The target was a thioredoxin domain-containing protein from Gluconobacter. Its binding site combined a tryptophan, cysteine and proline stretch, a neighbouring loop, and a helix near the N-terminus, with several arginines scattered among them.

The target sequence was: MSSGLLSRRSVVFGTVGLAVAVGYGASKLAGTGVRRGMPIDRLMPGKAVSGPVGFGLSGPGGVRYALASRRGVPFLLHVWATWCPPCRHELPGLAAFMKTWGPDCPVVPVAVSSGSPEEIHAFLERNEVAGLPVWAVAGEDLKAWCGNRALAIPVTFLIDGAGCIRATAAGSLDWAAPGAPAALRRVLAATSA

The starting design, a helical minibinder of 63 residues, was: SLEDEIEEIIHNIEVLISLNKQFIEDLIAGKQSEKDAKNQRKIVMANTEFIMELTIELIEKLQ

Predicted starting complex, target first:
């Protein structure tokens, strides 16, 4: 008869292996949703799950932006990095979405661990991404605020009027979907209620 | 519903696996700076830990 301790470890490892195989198989059967990014409706608000965001962003020429200045106004905080391949793939769609929305676009893209704002700007020029605002954030500020939630880049947070996270979308969003602007308006309206 | 919770966990696992695949492909190609590669390895390891946590939660809900 096997001992309970050794048997328990064998069950855990077998179960983890099986669950990973099930998740992979489900991905193959579920189709293309993950590959093209998820709908913005993924961000419909739930319970507040953070303290208020209060760190600052750095822009070109020494410009600073205090996220606390957005109190009372829901928005999306989109975390990306120049060294992140899925982020780079998403950037043209996000930039086009922001251009179409206009100067009041509620999406605030921030680059983490990607060097200075000037380096981020140069990266965007080399990759022909026009119209994306350049904001740099310190990785330590993100970690202090939301811990492990910022690990799965790209990641998008729905931020409510109190500055708290109400939804998190890990991975890319489908910014190019025909209904994307309407979906974001619905998400923001639900967050303001 | 329990079914909705299970589907959400499976979806999050799928996303993390897909992200890790893209980072690992970049690391294998080896064209990035060592500083960038260090950041990529850190993300891969963190995502792997999160996959394990979600898998445990999934198993608990299937019981």
């Amino acid at each position: 008869m096997s001992s309970g301790l050794l048997s328990r470890r064998s069950v855990v490892f077998g179960t983890v292996g099986l669950a990973v195989a099930v998740g992979y198989g489900a991905s193959k059967l579920a189709g293309t949703g993950v590959r093209r990014g998820m709908p913005i409706d993924r961000l419909m608000p739930g319970k507040a799950v953070s303290g208020p965001v209060g760190f600052g962003l750095s822009g070109p020429g020494g410009v600073r932006y205090a996220l606390a200045s957005r109190r009372g106004v829901p928005f999306l905080l989109h975390v990306w990095a120049t060294w992140c391949p899925p982020c780079r793939h998403e950037l043209p769609g996000l930039a086009a979405f922001m251009k179409t929305w206009g100067p009041d676009c509620p999406v605030v893209p921030v680059a983490v661990s990607s060097g200075s704002p000037e380096e981020i700007h140069a990266f965007l020029e080399r990759n022909e991404v026009a119209g994306l605002p350049v904001w740099a954030v310190a990785g330590e500020d993100l970690k202090a605020w939301c811990g492990n939630r910022a690990l799965a880049i790209p990641v998008t947070f729905l931020i409510d009027g109190a500055g708290c996270i109400r939804a998190t979308a890990a991975g890319s969003l489908d910014w190019a979907a025909p209904g994307a602007p309407a979906a974001l308006r619905r998400v923001l309206a639900a967050t303001s209620a | 519903s329990l079914e909705d919770e299970i589907e959400e966990i499976i979806h999050n696992i799928e996303v993390l696996i897909s992200l890790n695949k893209q980072f690992i492909e970049d690391l294998i190609a080896g064209k990035q700076s060592e500083k960038d590669a260090k950041n990529q390895r850190k993300i891969v390891m963190a995502n792997t830990e999160f996959i394990m946590e979600l898998t445990i939660e999934l198993i608990e809900k299937l019981q």

All structures and binding outcomes described here were computed, reflecting the quality of a predicted interface, and none was tested by experiment.

In the starting model, the binder's first helix ran from His11, which lay against target Met38 and Arg42, to Phe23 and Asp26, which met the target stretch from Trp83 to Arg88. The second helix placed Asp36, Asn39, Gln40 and Ile43 around target Trp83. Each step made one edit to the reference, meaning the best design up to that point.

Step 1 made the edit E14R in the first helix, and in comparison to the starting design the binder showed a gain in predicted affinity. Glu14 had rested against target Ser27 and hydrogen-bonded to its backbone, whereas Arg14 had no consistent partner and the binder shifted on the target. The local contacts did not explain the gain, which may have come from the new placement. E14R was carried forward.

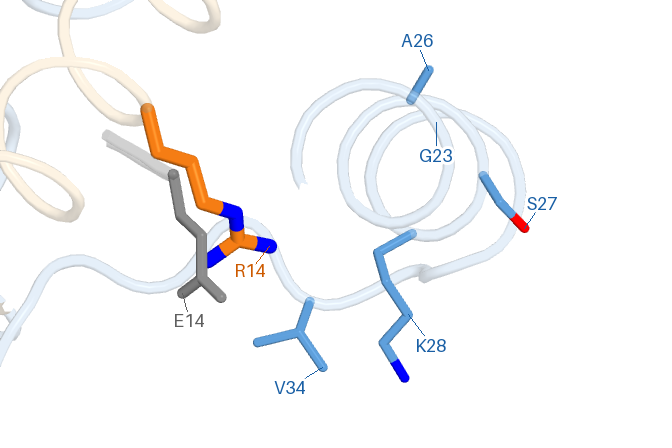
E14R is shown near target Ala26, Ser27 and Lys28, with the old side chain gray, the new one orange and target residues blue. Each close-up shows one of several predicted models, with close polar atoms joined by dashes; the text counts only contacts that most of the models share.

Step 2 introduced N39D in the second helix, and here the edit sharply lowered predicted binding. Asn39 had lain against target Trp83, but with Asp39 the binder could no longer be placed reliably. The two side chains are nearly the same size, so a plausible cause was the cost of stripping water from a charged group beside the indole ring. Asn39 was retained.

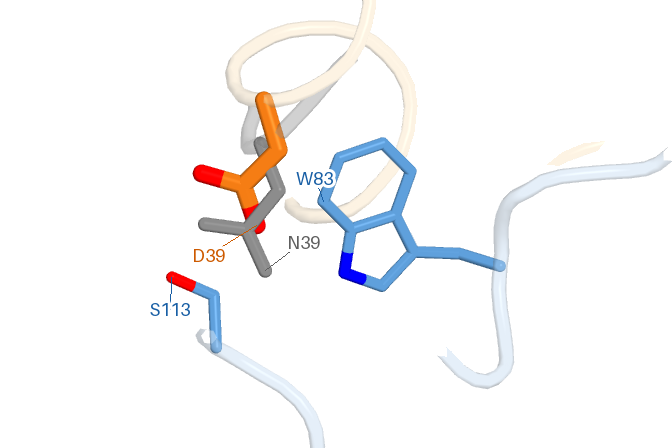
N39D is shown with target Trp83 and Ser113.

Step 3 gave the Q40H variant, which was predicted to bind far worse and was dropped. Gln40 had hydrogen-bonded to the backbone of target Trp83, and the histidine variant yielded no trustworthy bound arrangement. A shorter, more rigid side chain may have been unable to put a polar atom where the flexible glutamine had put one.

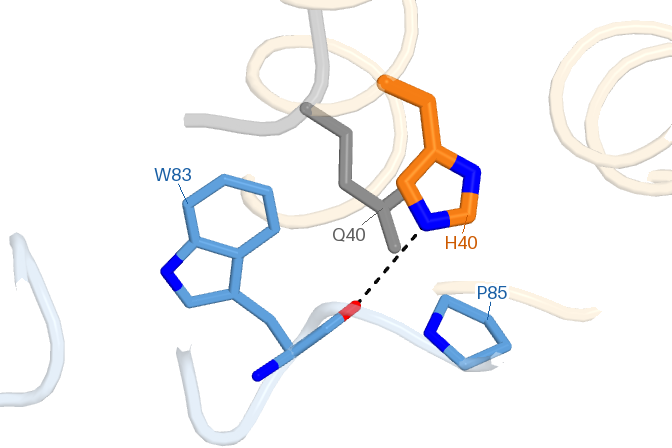
Q40H is shown with target Trp83 and Pro85.

In step 4, F50N in the second helix probably improved binding, according to the prediction. Phe50 had leaned on target Asn148 and Arg149, while Asn50 only grazed target Ala150. The binder moved, bringing its Ile43 against target Ile153 and its Thr55 against target Ala19. Removing a bulky ring from a polar patch may have let the rest of the helix settle better. The reference now carried E14R and F50N.

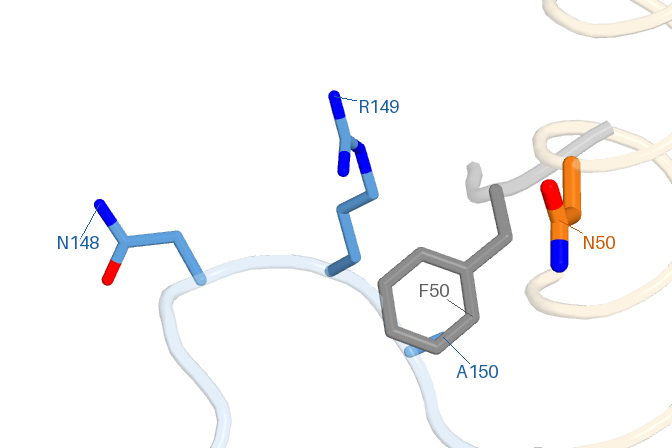
F50N is shown beside target Asn148, Arg149 and Ala150.

In step 5, L19M in the first helix was judged likely to be strongly detrimental to modelled binding. Met19 kept the leucine's contacts with target Pro86 and Gly171 and added Pro154, and binder Leu58 reached target Val22. However, the binder shifted, and its Glu8 and His11 lost their salt bridge, hydrogen bond and packing with target Arg42. The longer side chain apparently gained local contact at the expense of a distant polar cluster. Leu19 stayed.

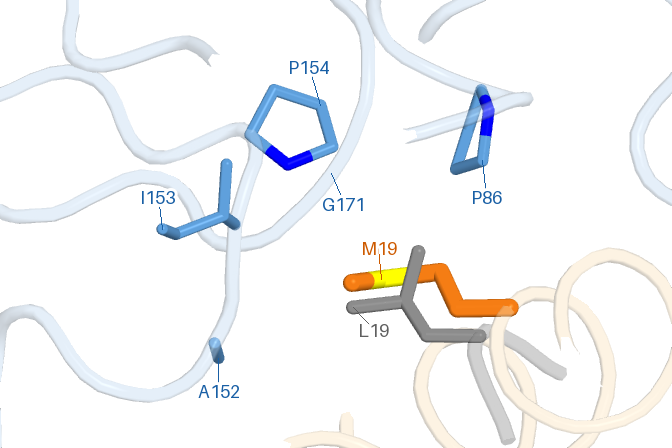
L19M is shown among target Pro86, Pro154 and Gly171.

Bearing E8Y in step 6, the binder was predicted to bind with essentially unchanged strength. Glu8, early in the first helix, had formed a salt bridge with target Arg42, and Tyr8 lay against the same residue, while binder Ala46 gained contact with target Leu151. Aromatic rings pair well with arginine, so one favorable interaction may have replaced another. The edit was not adopted.

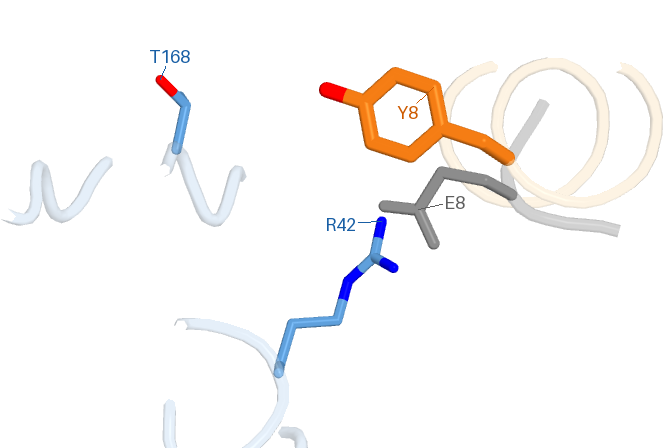
E8Y is shown with target Arg42 and Thr168.

Step 7 made I13E in the first helix, and compared with the reference the binder showed a large loss of predicted affinity. Ile13 had only brushed target Gly23, and Glu13 made no lasting contact. Elsewhere, binder Ile17, Ile43 and Thr55 parted from target Gly23, Ile153 and Ala19, respectively. The isoleucine may have supported the binder's own helix packing, or a charge may have been unwelcome near the target's nonpolar helix. The reference kept Ile13.

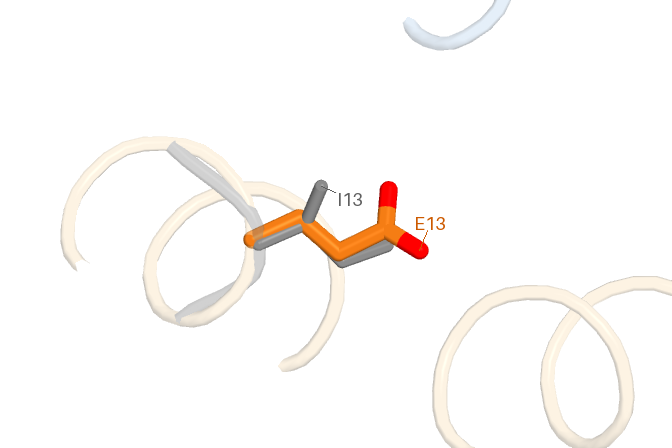
I13E is shown with the old binder laid onto the new pose and no target residue close enough to draw.

Step 8 introduced D36R in the second helix, and here computed binding fell steeply. Asp36 had sat against target Trp83, whereas the arginine variant produced no dependable model of the complex. Greater length, or reversed charge on a site already bearing arginines, could have been responsible, but this edit could not separate the two. It was discarded.

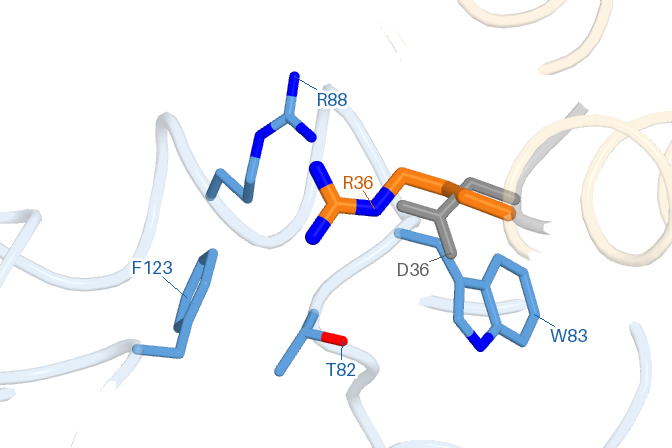
D36R is shown with target Thr82, Trp83, Arg88 and Phe123.

Step 9 gave the E25R variant, with neither gain nor loss in predicted binding. Neither Glu25 nor Arg25, in the first helix, engaged the target consistently. A charge reversal was presumably tolerated here because the side chain remained in solvent. The reference was unchanged.

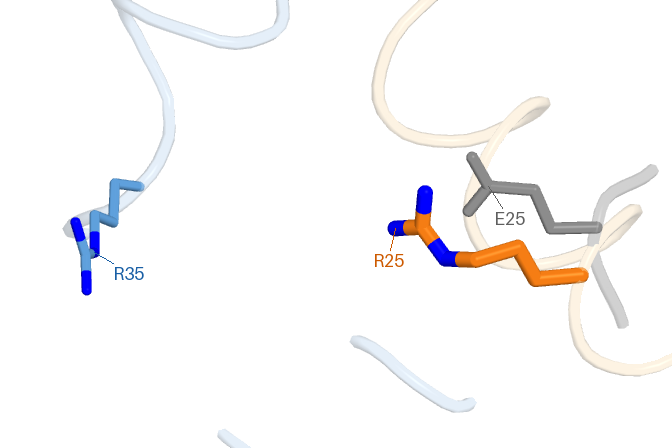
E25R is shown with target Arg35.

In step 10, the model indicated that F23Y probably improved binding. Phe23 had covered target Trp83, Cys84, Pro85 and Pro86. Tyr23 kept all but the Pro86 contact and added a hydrogen bond to the backbone of target Ile153. Tyrosine preserves the aromatic ring while adding a hydroxyl, which appeared to suit a nonpolar patch bordered by accessible backbone. F23Y joined E14R and F50N in the reference.

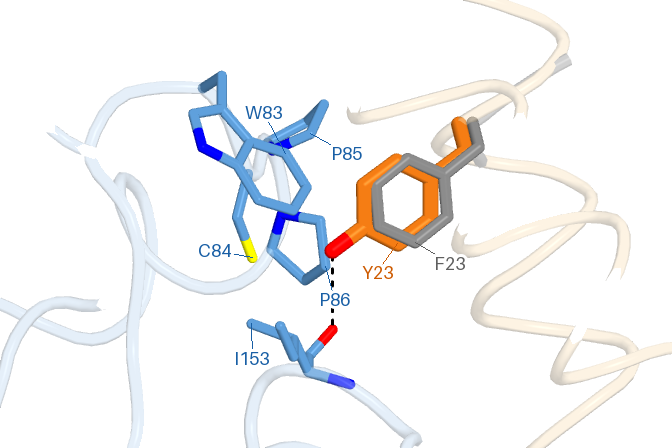
F23Y is shown with target Trp83, Cys84, Pro85, Pro86 and Ile153.

In step 11, D36E was expected to be detrimental to binding relative to the reference. Glu36 still touched target Trp83, as Asp36 had, and binder Gln22 gained contact with target Arg35, so the contacts offered no clear explanation. Since the charge was conserved, this result and the larger loss with arginine suggested that the position preferred a short side chain. Asp36 remained.

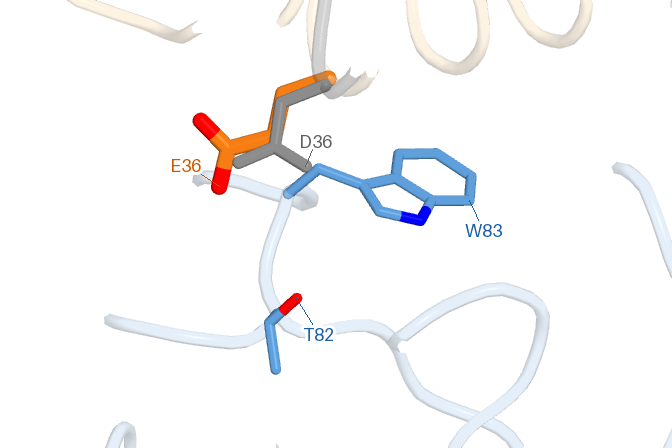
D36E is shown beside target Thr82 and Trp83.

With Q22W in step 12, the binder's predicted binding strength was about the same. Gln22, in the first helix, had touched target Pro86, and Trp22 spread across target Arg35, Pro85, Pro86 and His89, while binder Arg14 lost a contact it had acquired with target Ala26. The broader footprint may have been offset by that loss, or may simply have contributed little. Gln22 was kept.

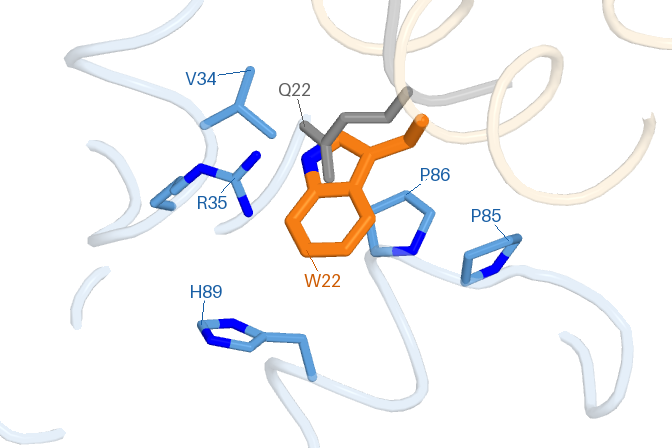
Q22W is shown with target Arg35, Pro85, Pro86 and His89.

Step 13 made K21R in the first helix, and against the reference the binder showed no appreciable change in predicted affinity. Lys21 had lacked a stable partner, and Arg21 only skimmed target Ser27, Lys28 and Gly31. Exchanging one long, positive side chain for another at the rim seemed to alter little, and the edit was set aside.

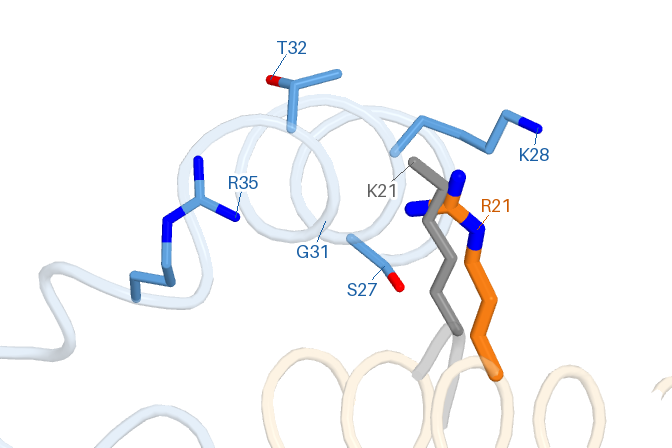
K21R is shown near target Ser27, Lys28, Gly31 and Arg35.

Step 14 introduced I43Q in the second helix, and here the edit raised predicted binding. Gln43 preserved the isoleucine's contacts with target Trp83 and Ile153 and added a hydrogen bond to the backbone of target Leu151. Binder Tyr23 regained target Pro86, binder Gln40 closed against target Trp83, and binder Asn50 hydrogen-bonded to the backbone of target Ala150, although binder Arg14 left target Ala26. Glutamine probably suited the position because its methylenes could pack while its amide paired with the loop. I43Q entered the reference.

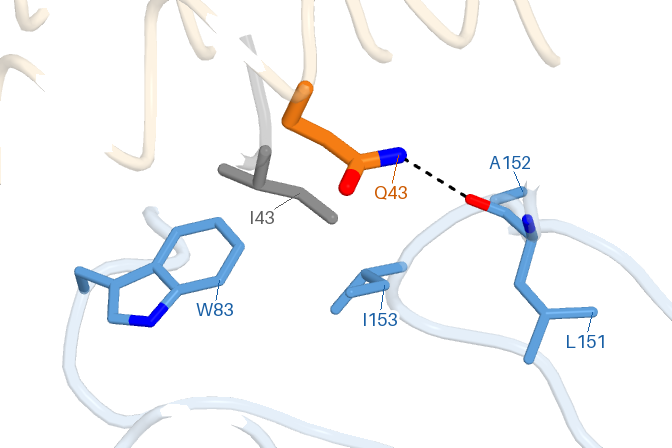
I43Q is shown with target Trp83, Leu151, Ala152 and Ile153.

Step 15 gave the N50R variant, predicted to bind neither better nor worse. The hydrogen bond from Asn50 to the backbone of target Ala150 disappeared, and Arg50 found no regular partner. That bond therefore seemed dispensable, and the earlier benefit of F50N more likely came from removing phenylalanine than from installing asparagine. Asn50 stayed.

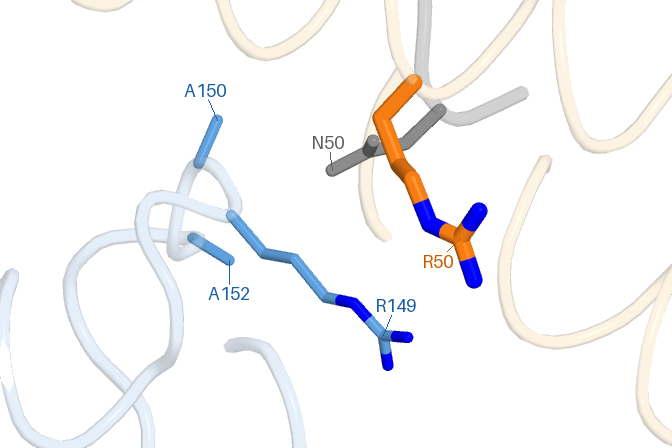
N50R is shown beside target Arg149, Ala150 and Ala152.

In step 16, M45W probably made no difference to computed binding. Neither Met45 nor Trp45, in the second helix, held any persistent contact with the target, so the larger ring apparently added no useful interface. The edit was not kept.

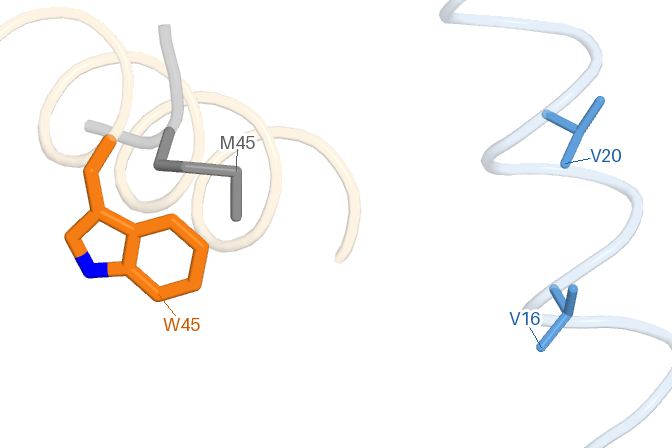
M45W is shown with target Val16 and Val20.

The best design of the series carried E14R, F23Y, I43Q and F50N. It was predicted to bind far better than the starting design, and its interface was modelled with confidence.

Its sequence was: SLEDEIEEIIHNIRVLISLNKQYIEDLIAGKQSEKDAKNQRKQVMANTENIMELTIELIEKLQ

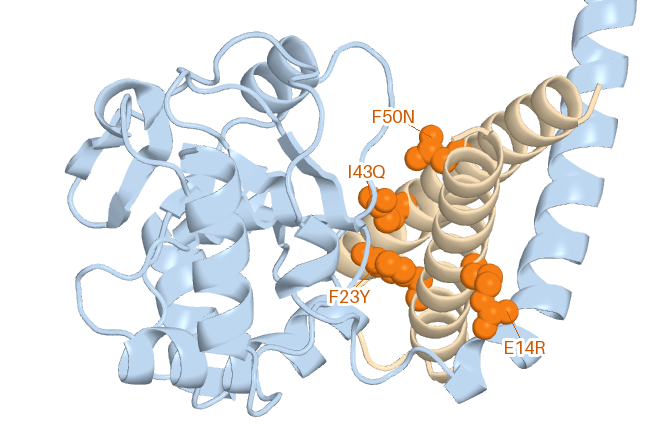
The whole final complex is shown with the target pale blue, the binder pale orange and the side chains that differ from the start as orange spheres.

Taken together, the predictions favored a binder that surrounded target Trp83 and the adjacent prolines while hydrogen-bonding to the target's backbone. On the binder, this called for a hydroxyl-bearing aromatic ring at position 23, reaching target Ile153, and glutamines at positions 40 and 43, reaching target Trp83 and Leu151. A short aspartate at 36 and a neutral asparagine at 39 completed the group around the tryptophan. Along the first helix, the models preferred leucine at 19, isoleucine at 13 and arginine over glutamate at 14, with His11 and either glutamate or tyrosine at 8 engaging target Arg42.

The predictions disfavored negative charge at binder positions 13 and 39, longer side chains at 19 and 36, histidine at 40 and phenylalanine at 50. Positions 21, 22, 25 and 45 tolerated the edits tried without benefiting from them. Added bulk alone earned little on this target, and the models instead favored side chains that kept their packing near Trp83 while bringing a polar tip to the backbone of the neighbouring loop.